# Reworking a minibinder against a Mur ligase domain protein

The target was a bacterial protein containing a Mur ligase N-terminal catalytic domain.

Target sequence: MVYAKIHFIAIGGAAMHNLAIDLHNRGFQITGSDDEIYEPSRTLLANKGLLPAEMGWFPEKITQDLDCVILGMHARVDNPELLKAQALGIKIYSYHHGSSYRQDHGRLHRVPHSRRCLEGSSATSG

Its site combined a helix bearing H17, N18, D22 and R26, a hydrophobic patch around L19, L23, F28 and I70, and an aromatic-rich loop from Y93 to Y101.

Starting minibinder, 64 residues: MKKEYDFSDEASQLIIKIIRYEEEGDEEKYDEIYEEFSKKFSEESFYNLFTNMKKIITDILKNR

This is the structural model for those sequences.
């Protein structure tokens, strides 16, 4: 079976290279682009065969056979790969801030039920 | 420089682990890694990284 083809715009970012490697390890077909990739991203991506052969942006990498594009946190809104993906109607995932939860700073995340029970026991003693 | 690398690299690695332990139902490991994260990074960082990465991974896994 051929798994989904996923292209990362700005694959070298801290969050993005870790996500890309995780998806690669799950069996997905990963490609990516970036204009600069620093360590440790560079070595980690290279070890998985995910380091782009050439730095830069290449709209020709964006083709209809991509199942989705993942937009790195610092990719610009005028990135030529992004514009191509939008023009082709390819599904784009982007990193977003969870602004709807900022109203209640004490509940920015879900705490596991077992953790709450454990903390109740420990916190009352400590 | 605070770190020789992007400081969110460690945060992202911890989030990937948390997502995997959640998938496996390993509540003990989930809580352990969450505590490690909270010692170094903010709740806001956790929310932003966790929800974004989990949404992306979950959607992709649902599609194959």
């Amino acid at each position: 079976m051929v798994y989904a083809k996923i292209h990362f715009i700005a694959i070298g970012g801290a969050a993005m290279h870790n996500l890309a490697i995780d998806l690669h390890n799950r069996g997905f077909q990963i490609t990516g682009s970036d204009d600069e990739i620093y360590e440790p991203s560079r070595t980690l991506l290279a070890n998985k065969g995910l380091l782009p052969a050439e730095m830069g942006w290449f709209p020709e990498k964006i083709t209809q056979d991509l199942d989705c594009v993942i937009l790195g946190m610092h990719a610009r809104v005028d990135n030529p790969e992004l514009l191509k993906a939008q023009a082709l109607g390819i599904k784009i995932y982007s990193y977003h801030h969870g602004s709807s939860y900022r109203q209640d700073h004490g509940r920015l995340h879900r705490v596991p039920h077992s953790r709450r029970c454990l903390e109740g026991s420990s916190a009352t003693s400590g | 420089m605070k770190k020789e690398y992007d400081f969110s690299d460690e945060a992202s690695q911890l989030i990937i682990k948390i997502i995997r332990y959640e998938e496996e139902g390993d509540e003990e490991k989930y809580d352990e890694i969450y505590e490690e994260f909270s010692k170094k990074f903010s709740e806001e960082s956790f929310y932003n990284l966790f929800t974004n990465m989990k949404k992306i991974i979950t959607d992709i896994l649902k599609n194959r």

The binder's first helix faced the polar residues, its third covered the patch and loop, and its second lay near target S114. All structures and binding effects described here were predicted by computation, and none was measured. Each variant was built on the parent sequence, meaning the best design up to that point.

## Variant 1

The edits were E to D at position 22, which had no stable target contact, and N to F at position 48, which only grazed the target's Y95 to G98 stretch.

The variant was predicted to gain affinity and became the parent sequence. In a shifted pose, binder F48 packed against target M73, Y95, H96 and H97, while binder D22 brushed target H113. The ring's broad surface probably helped, although neither edit was tested alone.

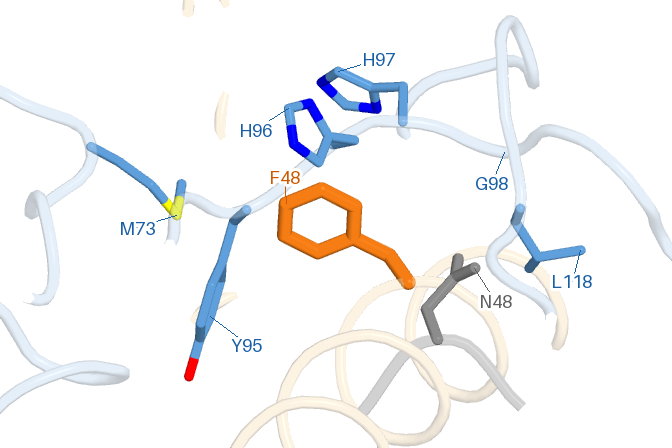
N to F at position 48 near target M73 and Y95 to G98, with the old side chain gray, the new one orange and target residues blue. Dashes in these pictures mark polar contacts in a single prediction; the text follows the consensus of the predictions, so the two can differ.

## Variant 2

Y to E at position 47 replaced a ring lying against target Y101, L108 and L118, while K to H at position 54 fell outside the interface.

The pair was modelled as affinity-preserving, and the parent sequence stayed. The binder moved, its E47 and D59 forming salt bridges with target R102 and K91, respectively. These may have offset the lost packing.

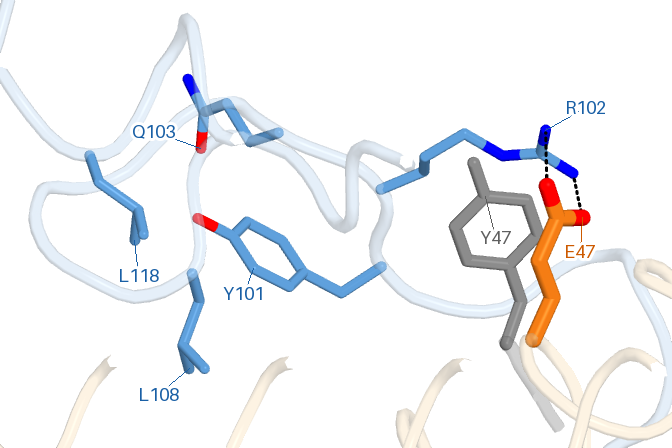
Y to E at position 47, with target Y101, R102, L108 and L118.

## Variant 3

I to E at position 16 changed a residue resting on target N18 and D22. It came with E to R at position 27, which had no regular partner.

The combination was computed to be strongly unfavorable for binding and was dropped. Binder E16 sat close to target D22, and binder D9 lost its hydrogen bonds to target H17 and N18. Repulsion between the carboxylates probably displaced the first helix.

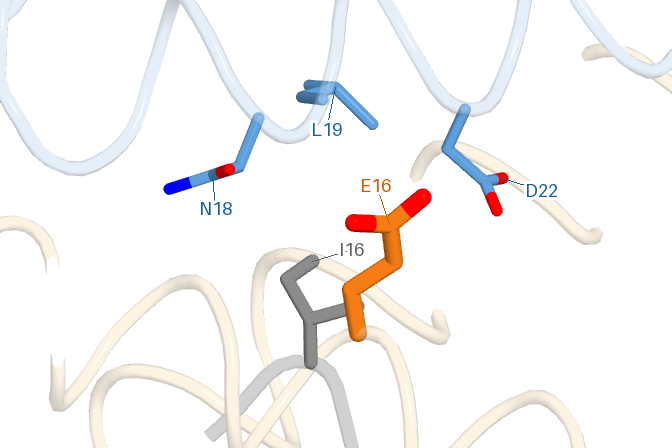
I to E at position 16, with target N18, L19 and D22.

## Variant 4

This variant combined S to M at position 12, Y to E at position 47 and L to E at position 61. The serine had hydrogen-bonded to target N18 and the A14 backbone, the tyrosine had met target Y101, L108 and L118, and the leucine had touched target F28.

The predicted consequence was weakened binding, so the parent sequence stood. Binder M12 pressed against target A15 and N18, binder E47 skimmed target H109, and binder E61 paired with target R26 while retaining F28. Since glutamate at 47 had been tolerated before, crowding by methionine was a plausible cause.

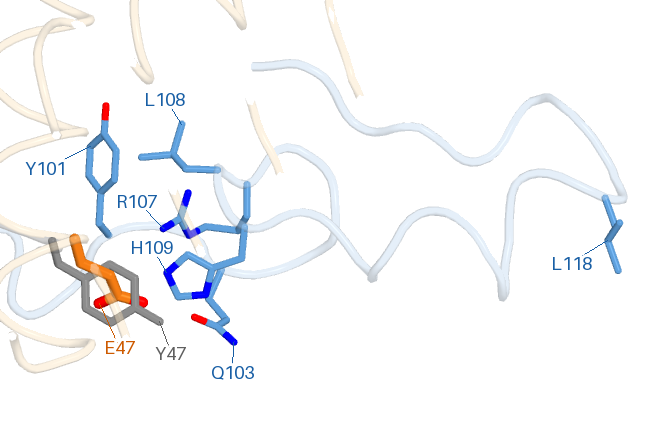
Y to E at position 47, with target Y101, L108, H109 and L118.

## Variant 5

The edits were F to S at position 50, N to F at position 52 and D to M at position 59. Binder F50 had no lasting target contact. Binder N52 had lain against target Y95 and H96, hydrogen-bonding to the latter's backbone, and binder D59 had hydrogen-bonded to target Y93.

The variant was expected to lose much of its affinity and was discarded. Binder F52 reached target M16, M73, S94 and Y95, and binder M59 stayed on target Y93, but neither kept its hydrogen bond. Losing F50 may also have loosened the binder's core.

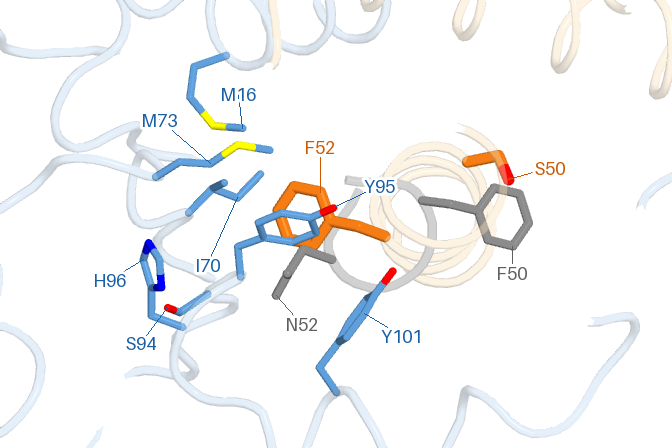
N to F at position 52 and F to S at position 50, with target M16, M73, S94, Y95 and H96.

## Variant 6

I to K at position 16 came with D to N at position 31 and E to L at position 44. Only the isoleucine had consistently touched the target, at N18 and D22.

The set was modelled as sharply affinity-lowering and was not kept. No reliable pose emerged, so contacts could not explain the loss. Lysine might have complemented target D22, but the position perhaps needed nonpolar packing more than charge.

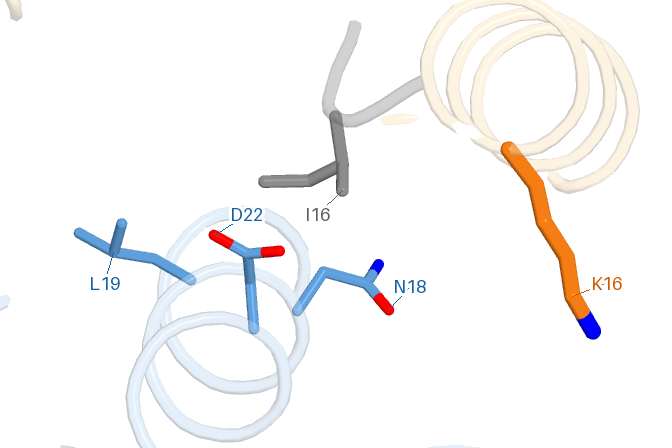
I to K at position 16, overlaid on the parent's pose beside target N18, L19 and D22.

## Variant 7

F to Y at position 7 added a hydroxyl to a loop residue touching target M73. F to V at position 46 shrank a side chain with no stable target contact.

These edits were predicted to be highly unfavorable for binding and were left behind. The pose changed, and neither new residue engaged the target. Either the lost methionine contact or poorer packing inside the binder could have been responsible.

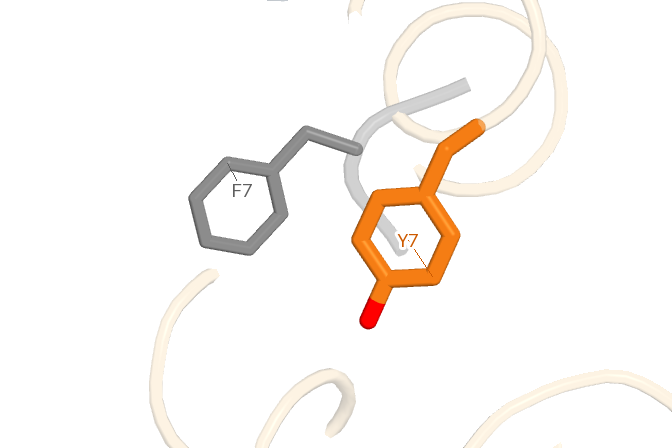
F to Y at position 7, with the old binder overlaid on the new pose and no target residue near enough to draw.

## Variant 8

Here the edits were E to Q at position 23, F to H at position 46 and D to M at position 59. The glutamate had formed a salt bridge with target R26, the aspartate had bonded to target Y93, and the phenylalanine had no persistent partner.

The computed consequence was greatly weakened binding, and the parent sequence remained. The binder could not be placed with confidence, leaving the cause open. Positions 46 and 59 had each figured in an earlier large loss, though never alone.

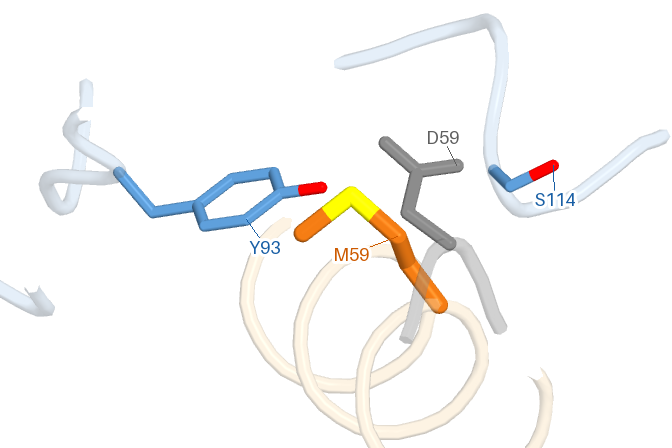
D to M at position 59, overlaid on the parent's pose with target Y93 and S114.

## Variant 9

This variant carried F to A at position 7, E to R at position 27 and N to S at position 52. The phenylalanine had touched target M73 and the asparagine target Y95 and H96, while the glutamate had been unengaged.

It was predicted to lose affinity and was set aside. Binder A7 and R27 made no stable contact, and binder S52 kept target Y95 but lost the bond to the H96 backbone. Alanine and serine were probably too short to preserve the original contacts.

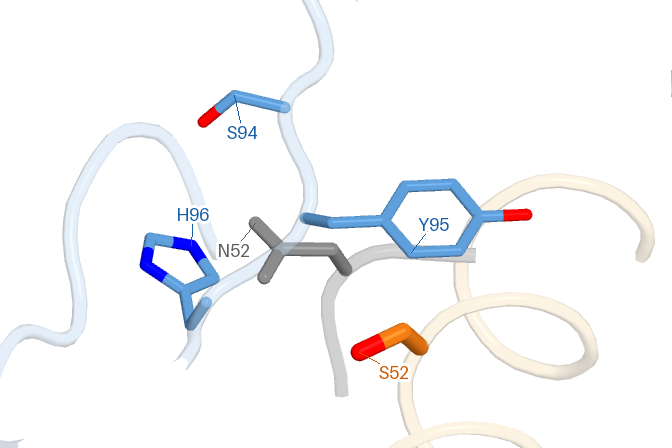
N to S at position 52, with target S94, Y95 and H96.

## Variant 10

S to L at position 42 and E to T at position 44 lay off the interface. N to Q at position 52 lengthened the amide that met target Y95 and H96.

The variant was modelled as affinity-lowering and was not adopted. Binder Q52 kept both the packing and the backbone bond, but binder S12 lost its hydrogen bonds in the altered pose. The extra methylene may have nudged the binder, though the other edits could also have contributed.

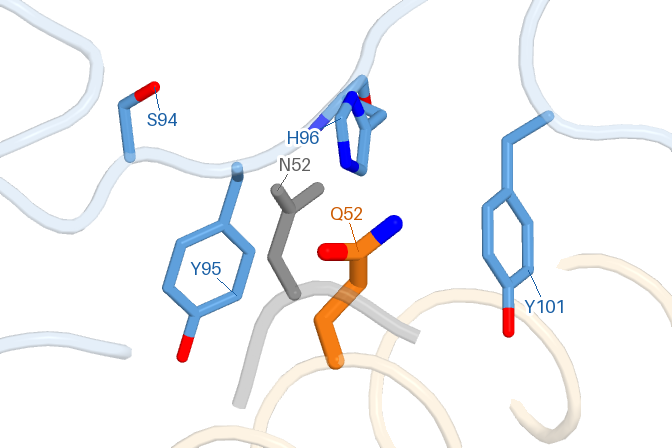
N to Q at position 52, with target S94, Y95, H96 and Y101.

## Variant 11

The edits were S to A at position 12, R to Q at position 20 and L to I at position 49. The serine had bonded to target A14 and N18, the arginine had paired with target D22 beside R26, and the leucine had grazed target A15 and Y95.

Together they were computed to be unfavorable for binding and were dropped. Binder A12 merely rested on target N18, binder Q20 hydrogen-bonded to target D22, and binder I49 remained marginal. Giving up the salt bridge and the hydroxyl plausibly explained the decline.

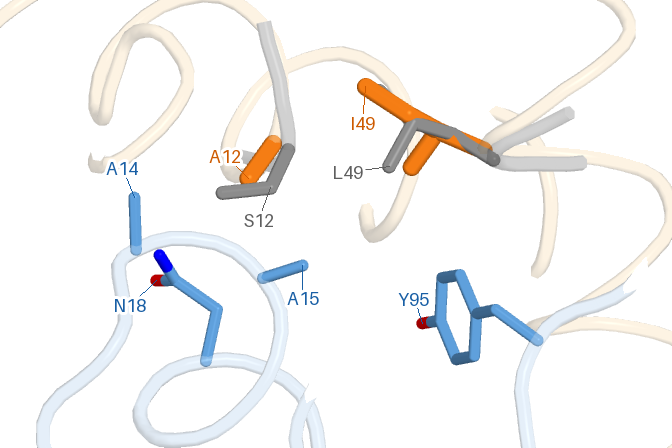
S to A at position 12 and L to I at position 49, with target A14, A15, N18 and Y95.

## Variant 12

E to K at position 4, Y to F at position 30 and D to N at position 31 all changed residues without stable target contacts in the parent sequence.

The predicted consequence was strengthened binding, and this became the parent sequence. Binder F30 settled against target V111 and binder N31 against target S114, while binder K4 stayed clear. Engaging the second helix may have outweighed losses elsewhere, including the bond from binder S12 to target N18, but no single edit could be credited.

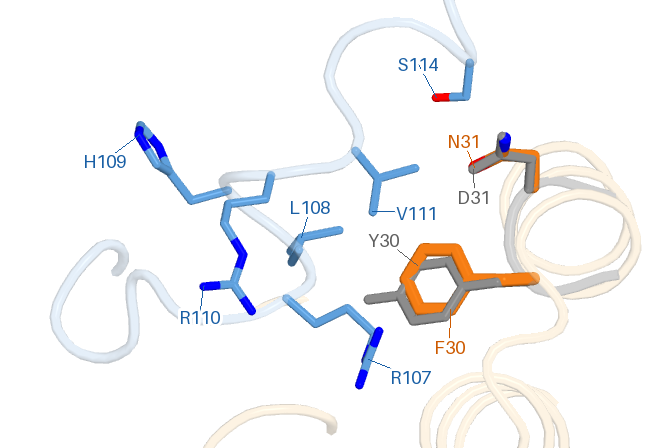
Y to F at position 30 and D to N at position 31, with target R107 to V111 and S114.

## Variant 13

The edits were I to D at position 19, N to V at position 31 and L to S at position 61. The old residues had, respectively, brushed target R26 and packed against target S114 and F28.

The variant was expected to lose affinity heavily and was discarded. Binder D19 gained a salt bridge to target R26 but sat near the like-charged target D22. Binder V31 disengaged, and binder S61 scarcely reached target F28. Repulsion and lost hydrophobic packing probably outweighed the new ion pair.

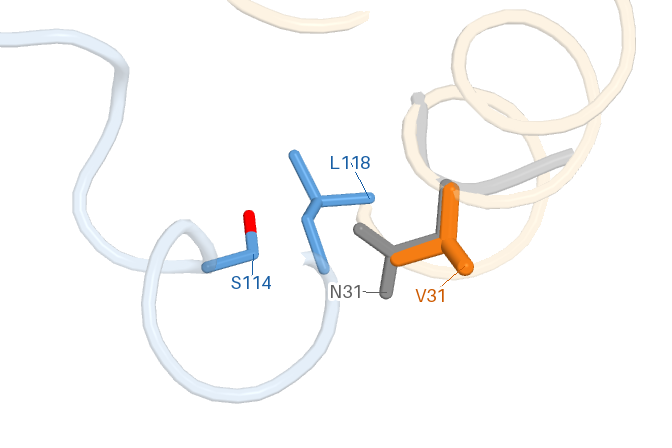
N to V at position 31, with the old binder overlaid on the new pose near target S114 and L118.

## Variant 14

D to Y at position 22 joined F to I at position 48 and I to L at position 57. The aspartate had no regular partner, the phenylalanine had covered target M73 and Y95 to H97, and the isoleucine had touched target L19.

The set was modelled as strongly affinity-lowering and was not kept. Binder Y22 reached target R115 and L118, and binder L57 added target L23, but binder I48 only skimmed target H96 and G98. The likeliest cost was the ring, whose reach and flat face isoleucine lacks.

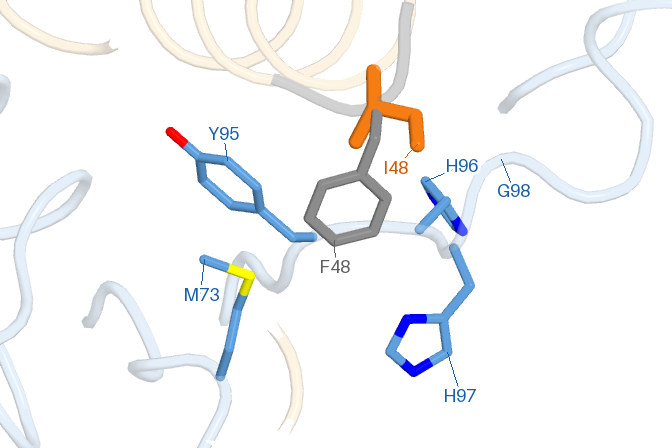
F to I at position 48, with target M73 and Y95 to G98.

## Variant 15

This variant had I to L at position 16, E to R at position 23 and E to D at position 27. Binder I16 had rested on target N18 and D22, binder E23 had paired with target R26, and binder E27 had been unengaged.

The edits were predicted to be unfavorable for binding, leaving the parent sequence in place. Binder L16 kept the packing and added target L19, while binder D27 grazed target R115 and R116. Binder R23 now faced target R26, making charge repulsion the most plausible cause.

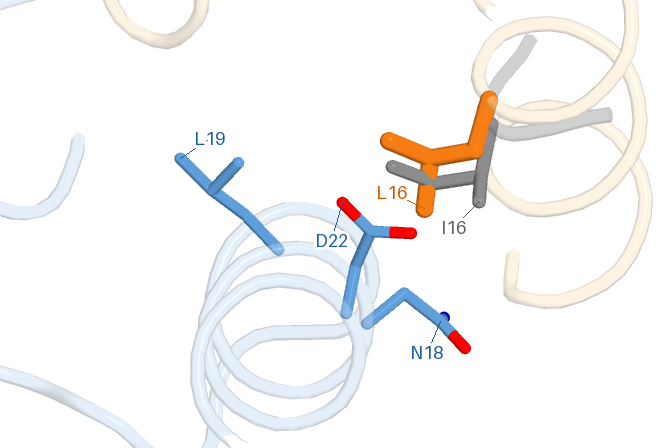
I to L at position 16, with target N18, L19 and D22.

## Variant 16

N to D at position 31 and L to E at position 61 replaced residues lying against target S114 and F28, respectively.

The computed consequence was preserved binding, and the parent sequence was retained. Binder D31 only brushed target P112 and H113, while binder E61 stayed on target F28 and formed a salt bridge with R26. Glutamate's methylenes apparently supplied enough packing, and gains and losses may have balanced.

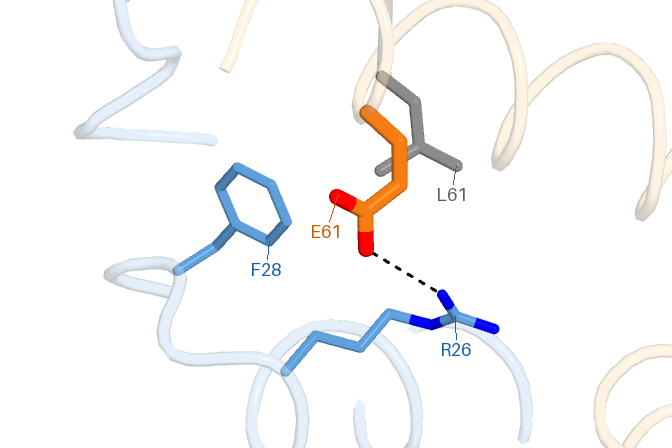
L to E at position 61, with target R26 and F28.

## What the predictions favored

The best design was variant 12, predicted to bind far better than the start, with a confidently modelled interface. It carried E to K at position 4, E to D at 22, Y to F at 30, D to N at 31 and N to F at 48.

Final sequence: MKKKYDFSDEASQLIIKIIRYDEEGDEEKFNEIYEEFSKKFSEESFYFLFTNMKKIITDILKNR

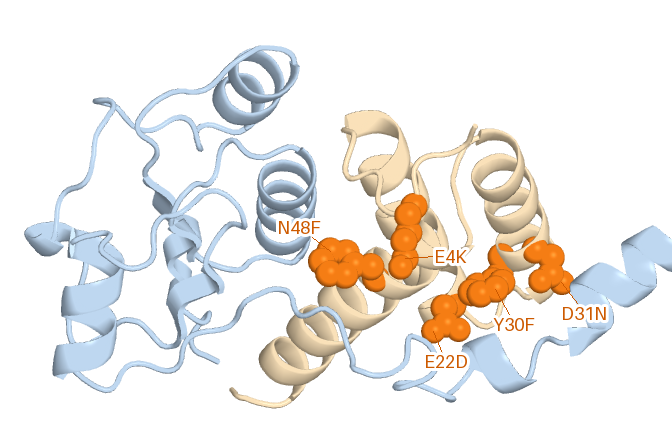
The final complex, with the target pale blue, the binder pale orange and side chains that differ from the start as orange spheres.

Because edits always came in groups, the preference at each position remained an inference. On the third helix, the predictions favored hydrophobic binder residues at 53, 56, 57 and 60 over the target's nonpolar patch, an aromatic ring at 48 against target M73 and Y95 to H97, and asparagine at 52 for the target H96 backbone. Binder positions 47 and 61 could tolerate glutamate when it found an arginine.

On the first helix, they favored aspartate at 9 and serine at 12 near target N18, an aliphatic residue at 16, and arginine at 20 and glutamate at 23 opposite target D22 and R26. On the second, phenylalanine at 30 suited target V111. They argued against charge at binder position 16, added like charges beside target D22 or R26, and replacing binder F7, F46 or F50, even though the last two made no lasting target contact.